Tuning an antibody against a heavy-metal-associated domain

The target, an HMA domain-containing protein from Flavobacteriaceae: MTHKYKISGMTCNGCRSTVEKALQGVEGVSNVEVNLQNEQAVIEMKQHVPVAKLQQALEETKGSYSIALPLEDEGSSQTI

The starting antibody Fv, with its heavy-chain and light-chain variable domains: VH: EVQLVESGGGLVKPGGSLKLSCAASGFTYEPILISWVRQTPEKRLEWVAMIIVYKGDIYYPDSVKGRFTISRDNAKNTLYLQMSSLRSEDTAMYYCARDKYPIPFAYWGQGTLVTVSA VL: DIQMTQSPASQSASLGESVTITCLASQTIRKGLAWYQQKPGKSPQLLIYAASKLADGVPSRFSGSGSGTKFSFKISSLQAEDFVSYYCQQAFSDTETFGGGTKLEIK

The predicted pose of the binder on its target:
């Protein structure tokens, strides 16, 4: 299953690479693509991974990054 | 103490080739970004190559694409810049630079001078 | 490519004064801007990253601000060692580009 997320706090390709590596290391994650300009991560999962677990992985980088489901008018927001 | 030392610069004729090296020592962690940056005689700073270490993605500006090749020897902790088809406008001081996560490009070497002249 | 326009190219000032240097990006880089100091005969030294964060060991008289396309770098209470060259840089895209530099000279 594939989900799109908003990533905040990235300021350069080094930040993008750090976020991508951290998210790829989460159990249940099979593939991660992070886009710096769009502030977006596309994550493929073998099994559902809560946003809180993804956020924990970002906190372990010791950077100021956050991950959330996008807030849009389509009502695609989810509570984790 | 951490150190970056460039070498391999010199005088070369137009159309010639050089291989620059950047030896890293004293670092206890893997870099995230490694770059070559040059400074022209007019004191302009120009990026010429970058590796993003995680997946090994490599980037070049159009001005050197196809002529310059960045590479690493991880066993020697050394970065290389292979330059070919050199032109007079490639004359510059060449620096290597790397991050101190989360701080980008916190470390620079002293540079190595490349002069391209007939 | 993202072009960086740095101004002024040179600036004269006296000890204890404050100066401001500006960089304009040709498109948004959010806060993806760094500022460097370069002393004569030396390599650049990072002062500020992410537009406003001081690198380790950098005195608090240096500050940065801005987001998007317009960025400022300020030195308060100029010291003798501050009369050198300064550069901005973006590393927000797959290309890295530097501003043209500012040489700060003592009056």
């Amino acid at each position: 299953m594939t989900h799109k997320y908003k990533i905040s706090g990235m300021t350069c390709n080094g930040c993008r690479s750090t976020v991508e590596k951290a998210l790829q290391g989460v159990e249940g994650v099979s593939n991660v693509e992070v886009n710096l300009q769009n502030e977006q991560a596309v994550i493929e999962m073998k099994q559902h991974v809560p946003v809180a677990k993804l956020q924990q992985a970002l906190e372990e980088t010791k950077g100021s990054y956050s991950i959330a489901l996008p807030l849009e008018d389509e009502g695609s927001s989810q509570t984790i | 103490e951490v150190q970056l030392v460039e070498s391999g610069g010199g005088l070369v004729k137009p159309g010639g080739s050089l291989k620059l090296s950047c030896a890293a020592s004293g670092f206890t962690y893997e870099p995230i970004l490694i770059s070559w940056v040059r400074q022209t005689p007019e004191k302009r700073l120009e990026w010429v190559a970058m590796i993003i270490v995680y997946k090994g993605d490599i980037y070049y500006p159009d001005s050197v694409k196809g002529r310059f090749t960045i590479s690493r020897d991880n066993a020697k902790n050394t970065l290389y810049l292979q330059m070919s088809s050199l032109r007079s406008e490639d004359t510059a001081m060449y620096y290597c630079a790397r991050d101190k996560y989360p701080i980008p490009f916190a470390y620079w070497g002293q540079g190595t001078l490349v002069t391209v002249s007939a | 490519d993202i072009q960086m326009t740095q101004s002024p190219a040179s600036q004269s000032a006296s000890l204890g004064e404050s100066v401001t240097i500006t960089c304009l990006a040709s498109q948004t880089i959010r806060k993806g801007l760094a500022w460097y100091q370069q002393k004569p005969g030396k390599s650049p030294q990072l002062l500020i990253y992410a537009a406003s964060k001081l690198a380790d060991g950098v005195p608090s008289r240096f500050s940065g601000s801005g987001s998007g396309t317009k960025f400022s770098f300020k030195i308060s209470s100029l010291q003798a060692e501050d009369f050198v060259s300064y550069y901005c840089q973006q590393a927000f895209s797959d290309t890295e580009t530097f501003g043209g530099g500012t040489k700060l000279e003592i009056k």

The site centres on a target helix and its neighbouring loops and strands. The heavy chain lies along the helix, from Asn13 to Lys21, and reaches across to Thr61 and Gly63. The light chain meets Asn13, Leu36, Gln37 and Glu39. Numbering is sequential along each chain; antibody residues carry a chain label, and unlabelled residues belong to the target.

All structures and binding changes here are computed predictions, not observations. Each trial is built on and compared with the incumbent, the best design so far.

The first trial combines heavy-chain Y54H+P104A with light-chain F92N. Heavy-chain Tyr54 rests on Glu20 and Lys21, heavy-chain Pro104 has no lasting contact, and light-chain Phe92 covers Leu36 and Gln37. By the model's reckoning, the variant is a much weaker binder than the incumbent. It cannot be placed reliably, so its contacts are unknown. Swapping two large rings for smaller, more polar groups may cost too much buried surface.

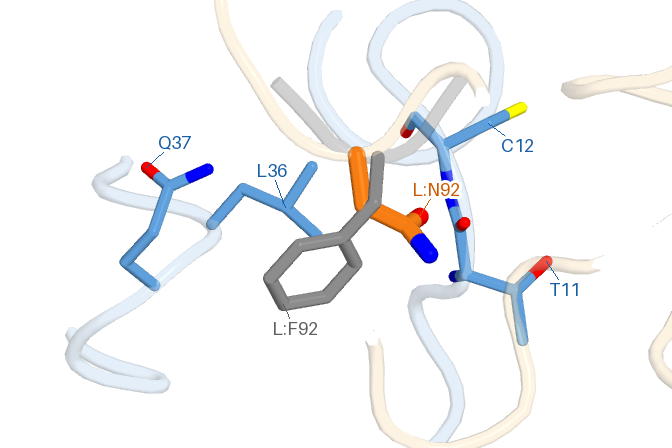
Light-chain F92N near Leu36 and Gln37, with the variant laid onto the earlier pose, the old side chain gray, the new one orange and target residues blue. Dashes in these pictures mark polar contacts in a single prediction; the description keeps to bonds found in a majority of the models.

Next is heavy-chain L33Y+D57Y, replacing a leucine that sits against Gly14 and an aspartate that grazes Arg16. With these substitutions, engagement will likely be severely impaired. Again no dependable pose emerges. Glycine lets a partner come very close to the helix, and a tyrosine may not fit in that space, though the lost aspartate could also matter.

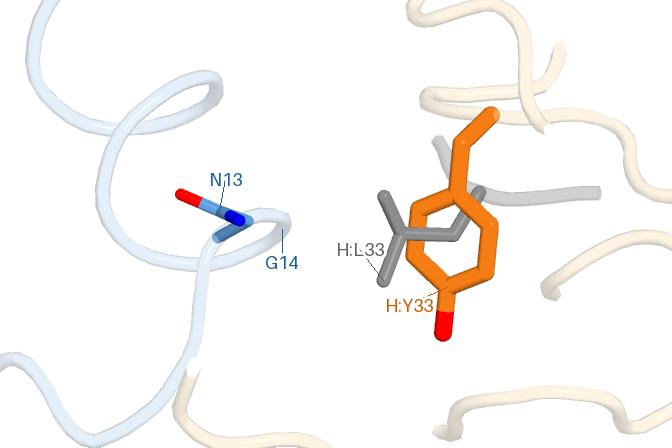
Heavy-chain L33Y beside Asn13 and Gly14.

Heavy-chain L33M+P104Q comes with light-chain F92W, altering the leucine at Gly14, the idle proline and the ring over Leu36 and Gln37. Predicted binding is reduced. The methionine reaches Asn13 as well as Gly14, the glutamine brushes Cys12, and the tryptophan adds Thr11. However, the backbone hydrogen bond from light-chain position 92 to Gln37 disappears, as does the bond from light-chain Arg30 to Leu36's backbone. Extra bulk may be displacing well-aligned polar contacts.

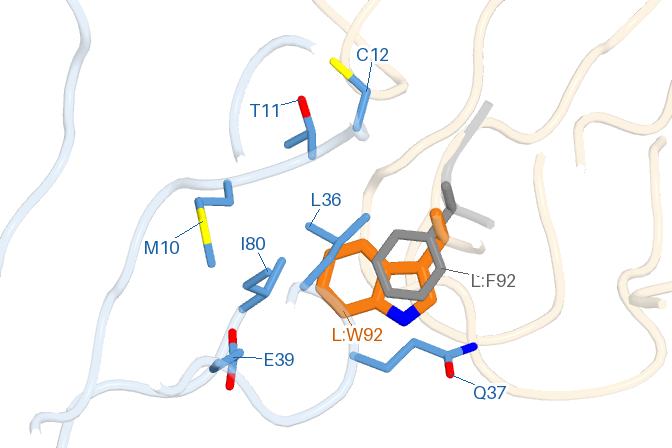
Light-chain F92W among Thr11, Leu36 and Gln37.

Heavy-chain Y101S and light-chain R30T shorten two well-connected residues. The tyrosine, in the third heavy-chain binding loop, leans on Thr18 and Thr61 and hydrogen-bonds to the backbones of Thr61 and Gly63. The arginine forms a salt bridge with Glu39 and bonds to the backbones of Leu36 and Gln37. The variant's computed affinity decreases. The serine holds nothing steadily, and the threonine only skims Met10. Both sets of contacts vanish together, so neither substitution can be singled out.

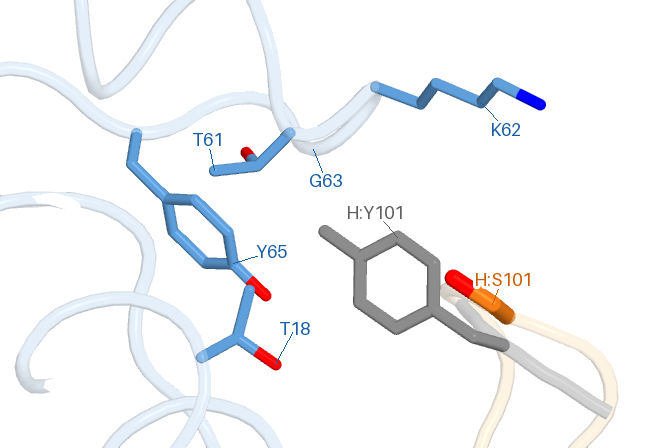
Heavy-chain Y101S with Thr18, Thr61 and Gly63.

In heavy-chain E30D+I32L, the glutamate has no stable partner, while the isoleucine fits against Gly14. Under this pair, predicted affinity goes down. The aspartate is equally unengaged, and the leucine makes only glancing contact with Gly14 and Thr18. Isoleucine branches closer to the backbone than leucine does, which may suit this flat patch of helix.

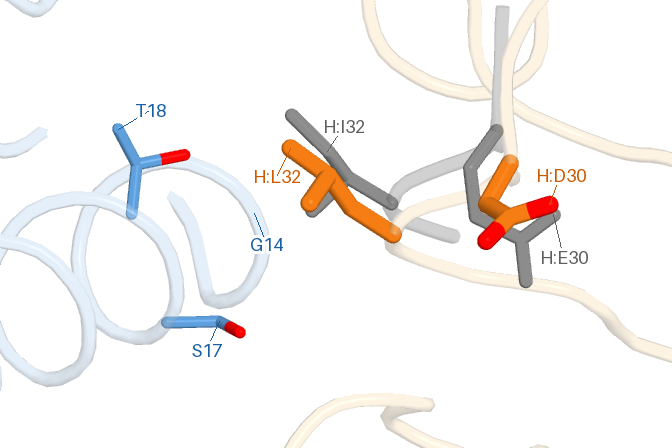
Heavy-chain E30D+I32L near Gly14, Ser17 and Thr18.

Heavy-chain K55N is joined by light-chain K31V+D94E. The heavy-chain lysine pairs with Glu20, and the two light-chain residues lightly touch Thr11 and Asn13, respectively. The model rates this variant a weaker binder than the incumbent, and its pose is uncertain. Removing two lysines, including the one facing Glu20, plausibly worsens the charge match.

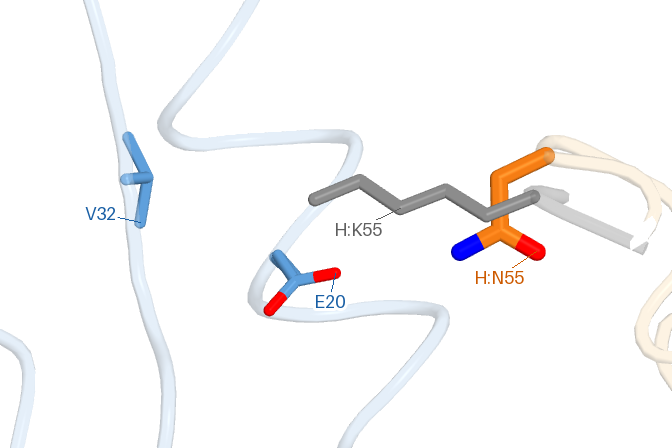
Heavy-chain K55N with Glu20 and Val32.

Heavy-chain Y101W with light-chain F92T enlarges the ring by Thr18 and Thr61 and removes the one over Leu36 and Gln37. Engagement will likely be impaired. The tryptophan lies against Cys15, Thr18 and Tyr65 but makes none of the tyrosine's hydrogen bonds, and the threonine keeps only Leu36. The new packing apparently fails to repay those losses.

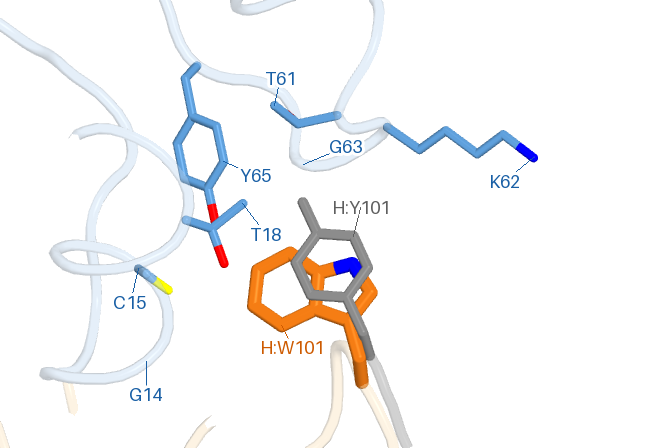
Heavy-chain Y101W among Cys15, Thr18 and Tyr65.

Heavy-chain K100E+Y101G reverses the charge of a lysine with no steady contact and strips away the tyrosine that bonds to Thr61 and Gly63. Predicted binding is essentially unchanged, and the incumbent stays. The glycine makes a backbone-to-backbone hydrogen bond with Cys15, the glutamate comes just within reach of Lys62, and heavy-chain Pro102 settles on Lys62 and Gly63. The tyrosine seems replaceable when the loop finds other ways to meet the target.

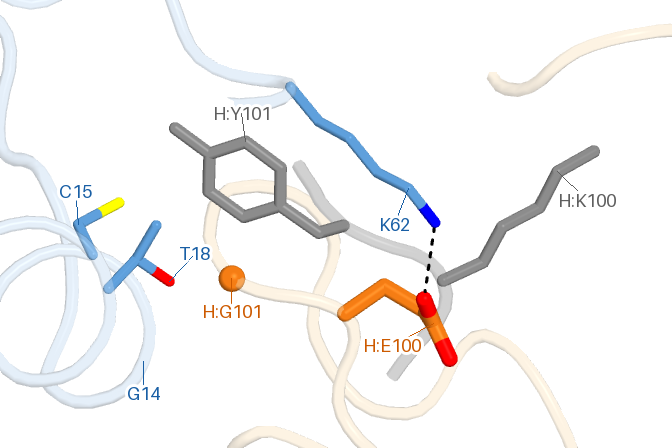
Heavy-chain K100E+Y101G near Cys15, Thr18 and Lys62, with the old binder laid onto the new pose.

Heavy-chain Y54R+Y101T replaces both the tyrosine over Glu20 and Lys21 and the one by Thr18 and Thr61. The variant's predicted affinity decreases sharply. With no trustworthy pose, contacts cannot explain the drop. Arginine might pair with Glu20, but it also brings positive charge toward Lys21 and gives up a broad ring.

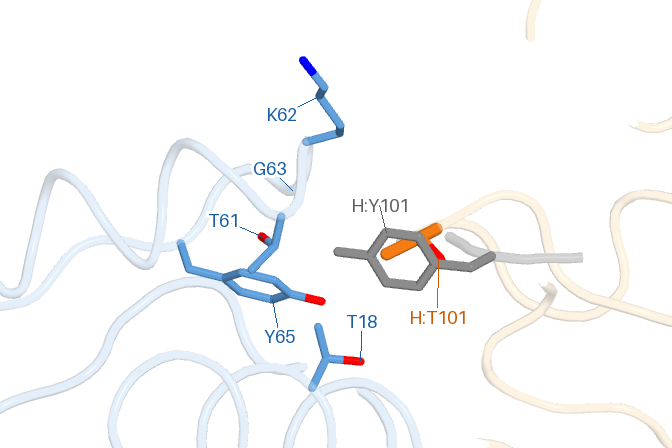
Heavy-chain Y101T with Thr18, Thr61 and Gly63.

Light-chain R30K+D94Q changes the arginine that holds Leu36, Gln37 and Glu39, along with the aspartate at the edge of Asn13. Modelled affinity holds steady, and the incumbent is kept. The lysine retains the Glu39 salt bridge without the backbone bonds, while the glutamine still only grazes Asn13. In this setting, keeping the positive charge may be enough.

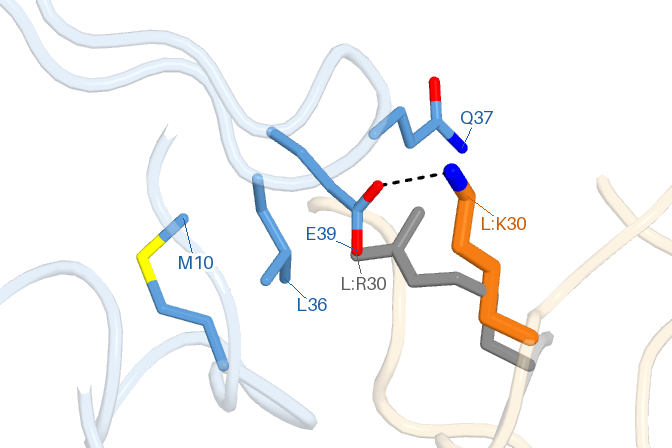
Light-chain R30K with Leu36, Gln37 and Glu39.

Heavy-chain L33R and light-chain F92S put polar residues in place of the leucine at Gly14 and the phenylalanine at Leu36 and Gln37. By the model's reckoning, this is a far weaker binder, and it has no settled position on the target. Burying a long, charged side chain against glycine is probably costly, and serine offers Leu36 little cover.

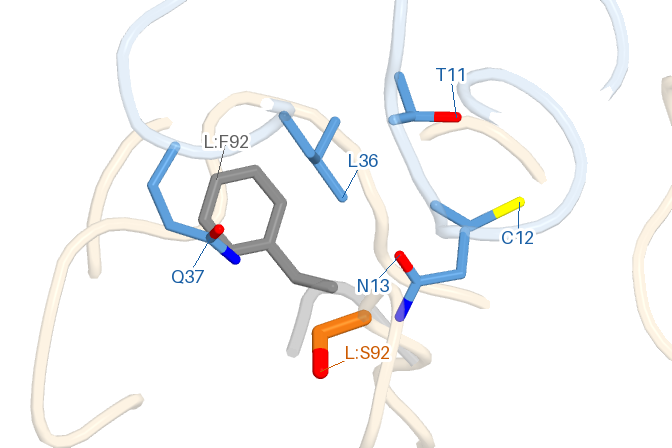
Light-chain F92S near Leu36 and Gln37, with the variant laid onto the earlier pose.

Heavy-chain I32N accompanies light-chain A50P+D94L. The isoleucine contacts Gly14, while the alanine and aspartate just brush Thr11 and Asn13, respectively. If the binder takes on all three, engagement will likely suffer. The asparagine leaves Gly14 to hydrogen-bond with Thr18, the proline has no steady partner, and the leucine rests on Asn13. Light-chain Tyr49 also gains a bond to Thr11. These gains may be outweighed by the lost fit at Gly14 or by proline's constraint on its loop.

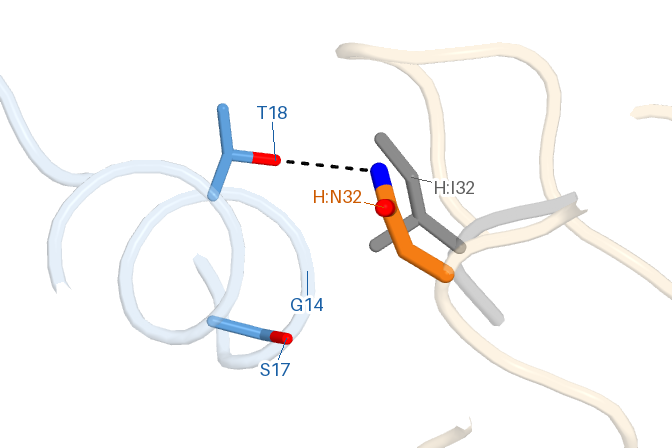
Heavy-chain I32N beside Gly14 and Thr18.

Heavy-chain I32K+Y54F changes the same isoleucine at Gly14 and removes the hydroxyl from the ring over Glu20 and Lys21. Predicted binding is reduced. The phenylalanine keeps both partners and adds Gln24, but the lysine shifts to Thr18, and heavy-chain Lys55 loses its salt bridge with Glu20. Since the ring's contacts survive, another departure from Gly14 is a reasonable suspect.

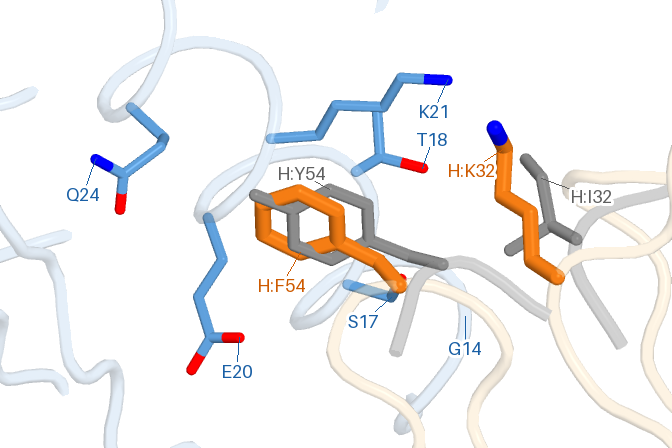
Heavy-chain I32K+Y54F along Gly14, Thr18, Glu20, Lys21 and Gln24.

Heavy-chain P104N with light-chain F92I revisits the unengaged proline and the ring on Leu36 and Gln37. The variant's computed affinity is maintained, which leaves the incumbent in place. The isoleucine contacts Thr11 and Leu36, and both the asparagine and light-chain Ala91 meet Cys12. A sizeable nonpolar residue can evidently serve at light-chain position 92, perhaps helped here by the added Cys12 contacts.

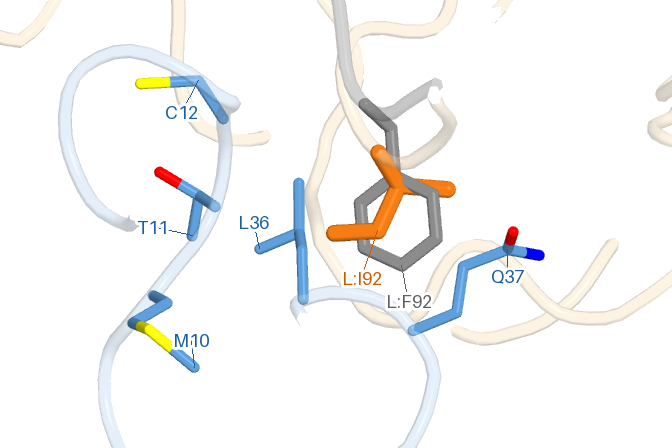
Light-chain F92I among Thr11, Leu36 and Gln37.

Heavy-chain L33P+K100D+Y101D replaces the leucine at Gly14, the partnerless lysine and the tyrosine that reaches Thr61 and Gly63. Predicted affinity goes up, and this variant becomes the incumbent. Heavy-chain Asp101 touches Thr18 and hydrogen-bonds to Tyr65 and the Cys15 backbone, while heavy-chain Asp100 approaches Lys62. The new proline keeps Gly14, and heavy-chain Pro31 gains Ser17, Thr18 and Lys21, although heavy-chain Ile32 slips off Gly14. An acidic loop probably suits the area around Lys62, but the three substitutions share the credit.

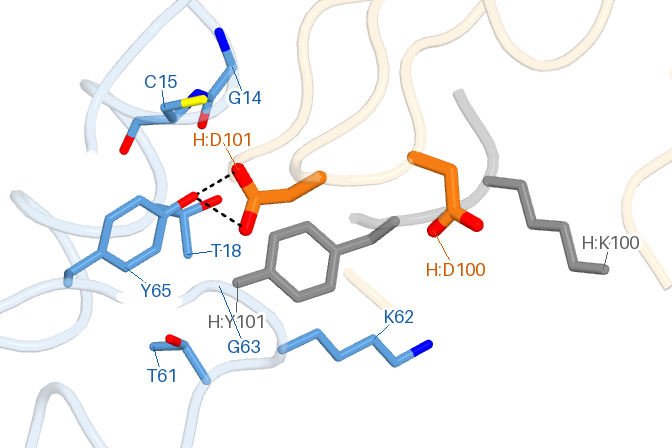
Heavy-chain K100D+Y101D with Cys15, Thr18, Lys62 and Tyr65.

On this new incumbent, heavy-chain P33L+Y54F reverts the proline at Gly14 and again trims the tyrosine over Glu20 and Lys21. The model judges the variant a stronger binder, so both substitutions carry forward. The leucine contacts Asn13 and Gly14, and the phenylalanine extends to Gln24. Heavy-chain Ile32 returns to Gly14 and light-chain Phe92 regains its backbone bond to Gln37, lost in the previous trial, while heavy-chain Pro31 lets go. The proline was thus not essential, and restoring the original fit at Gly14 may complement the acidic loop.

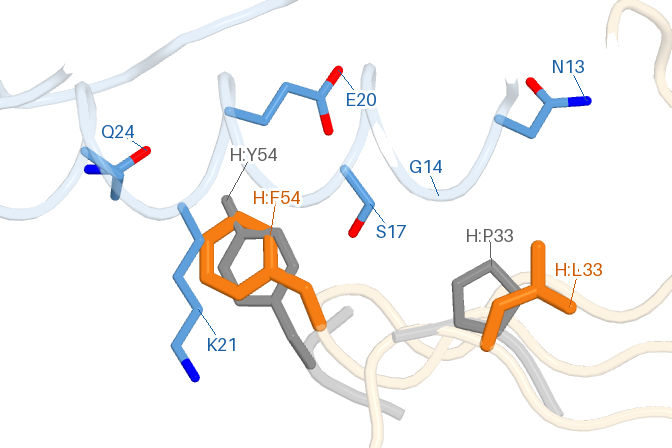
Heavy-chain P33L+Y54F along Asn13, Gly14, Glu20, Lys21 and Gln24.

Heavy-chain D101G+I103R removes the aspartate, by now bonded to Cys15, Thr18 and Tyr65, and replaces an isoleucine with no lasting target contact. Engagement will likely be enhanced, making this the incumbent. The glycine only brushes Gly14, Cys15, Lys62 and Tyr65, and the arginine finds no steady partner. The gains appear elsewhere: light-chain Ala50 meets Thr11, and light-chain Ala91 rests on Cys12 and bonds through its backbone to Asn13. A slimmer loop may let the light chain sit closer, though an indirect effect of the arginine is also possible.

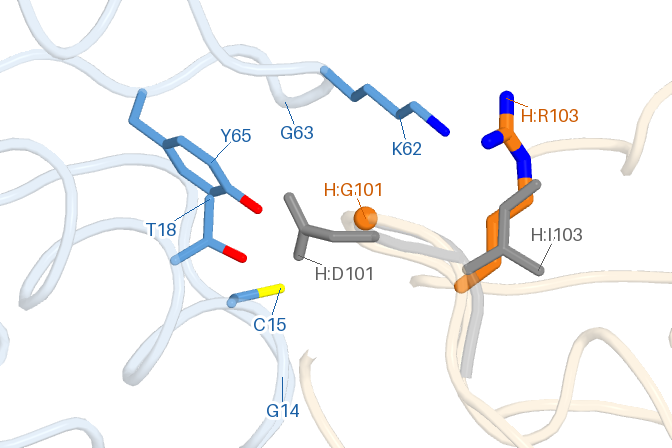
Heavy-chain D101G+I103R near Gly14, Cys15, Lys62 and Tyr65.

Heavy-chain I32L and light-chain R30K are tried together. The isoleucine sits on Gly14, and the arginine now bonds to the backbones of Met10, Leu36 and Gln37 while pairing with Glu39. Predicted binding is reduced, so the incumbent stands. The leucine moves to Thr18 and Lys21, and the lysine keeps Glu39 and Gln37 but loses Met10 and Leu36. Earlier trials cast more suspicion on the leucine, though the lysine's thinner bonding may count here too.

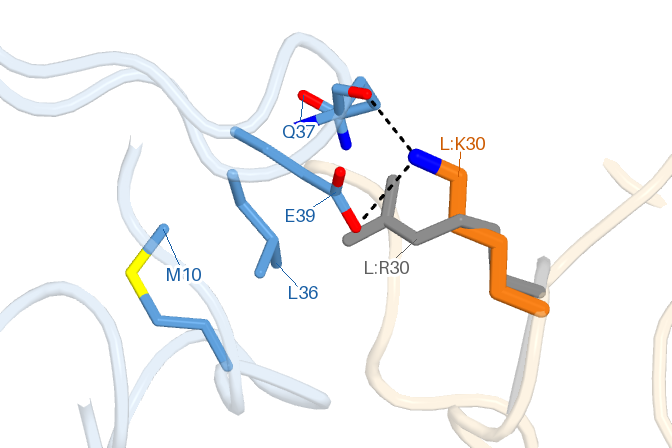
Light-chain R30K with Met10, Leu36, Gln37 and Glu39.

The best design overall carries heavy-chain Y54F+K100D+Y101G+I103R and an unchanged light chain. It is predicted to bind far better than the start, with a confidently modelled interface.

Its sequence: VH: EVQLVESGGGLVKPGGSLKLSCAASGFTYEPILISWVRQTPEKRLEWVAMIIVFKGDIYYPDSVKGRFTISRDNAKNTLYLQMSSLRSEDTAMYYCARDDGPRPFAYWGQGTLVTVSA VL: DIQMTQSPASQSASLGESVTITCLASQTIRKGLAWYQQKPGKSPQLLIYAASKLADGVPSRFSGSGSGTKFSFKISSLQAEDFVSYYCQQAFSDTETFGGGTKLEIK

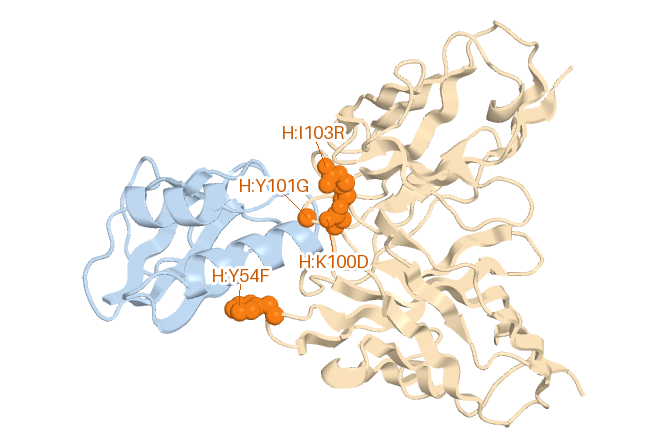
The whole final complex, with the target pale blue, the binder pale orange and the side chains that differ from the start as orange spheres.

Along this target's helix, the predictions favor a close nonpolar fit: heavy-chain Ile32 at Gly14, heavy-chain Leu33 at Asn13, and an aromatic ring at heavy-chain position 54 across Glu20, Lys21 and Gln24. Heavy-chain Lys55 backs these up by lying against Glu20 and bonding to the Val32 backbone. Near Lys62 they favor an acidic, compact loop, with heavy-chain Asp100 forming a salt bridge, glycine at heavy-chain position 101, and heavy-chain Pro102 against Lys62 and Gly63.

On the light-chain side, they favor a positive residue at position 30 facing Glu39, with arginine offering the richest backbone bonding, and a sizeable nonpolar residue at position 92 over Leu36. Small light-chain Ala50 and Ala91 fit against Thr11 and Cys12, while light-chain Ala91, Ser93 and Glu96 hydrogen-bond to Asn13.

The predictions argue against replacing heavy-chain Ile32, putting tyrosine or arginine at heavy-chain position 33, putting histidine or arginine at heavy-chain position 54, and placing a small polar residue at light-chain position 92. Each warning comes from substitutions made in combination, so each remains an inference.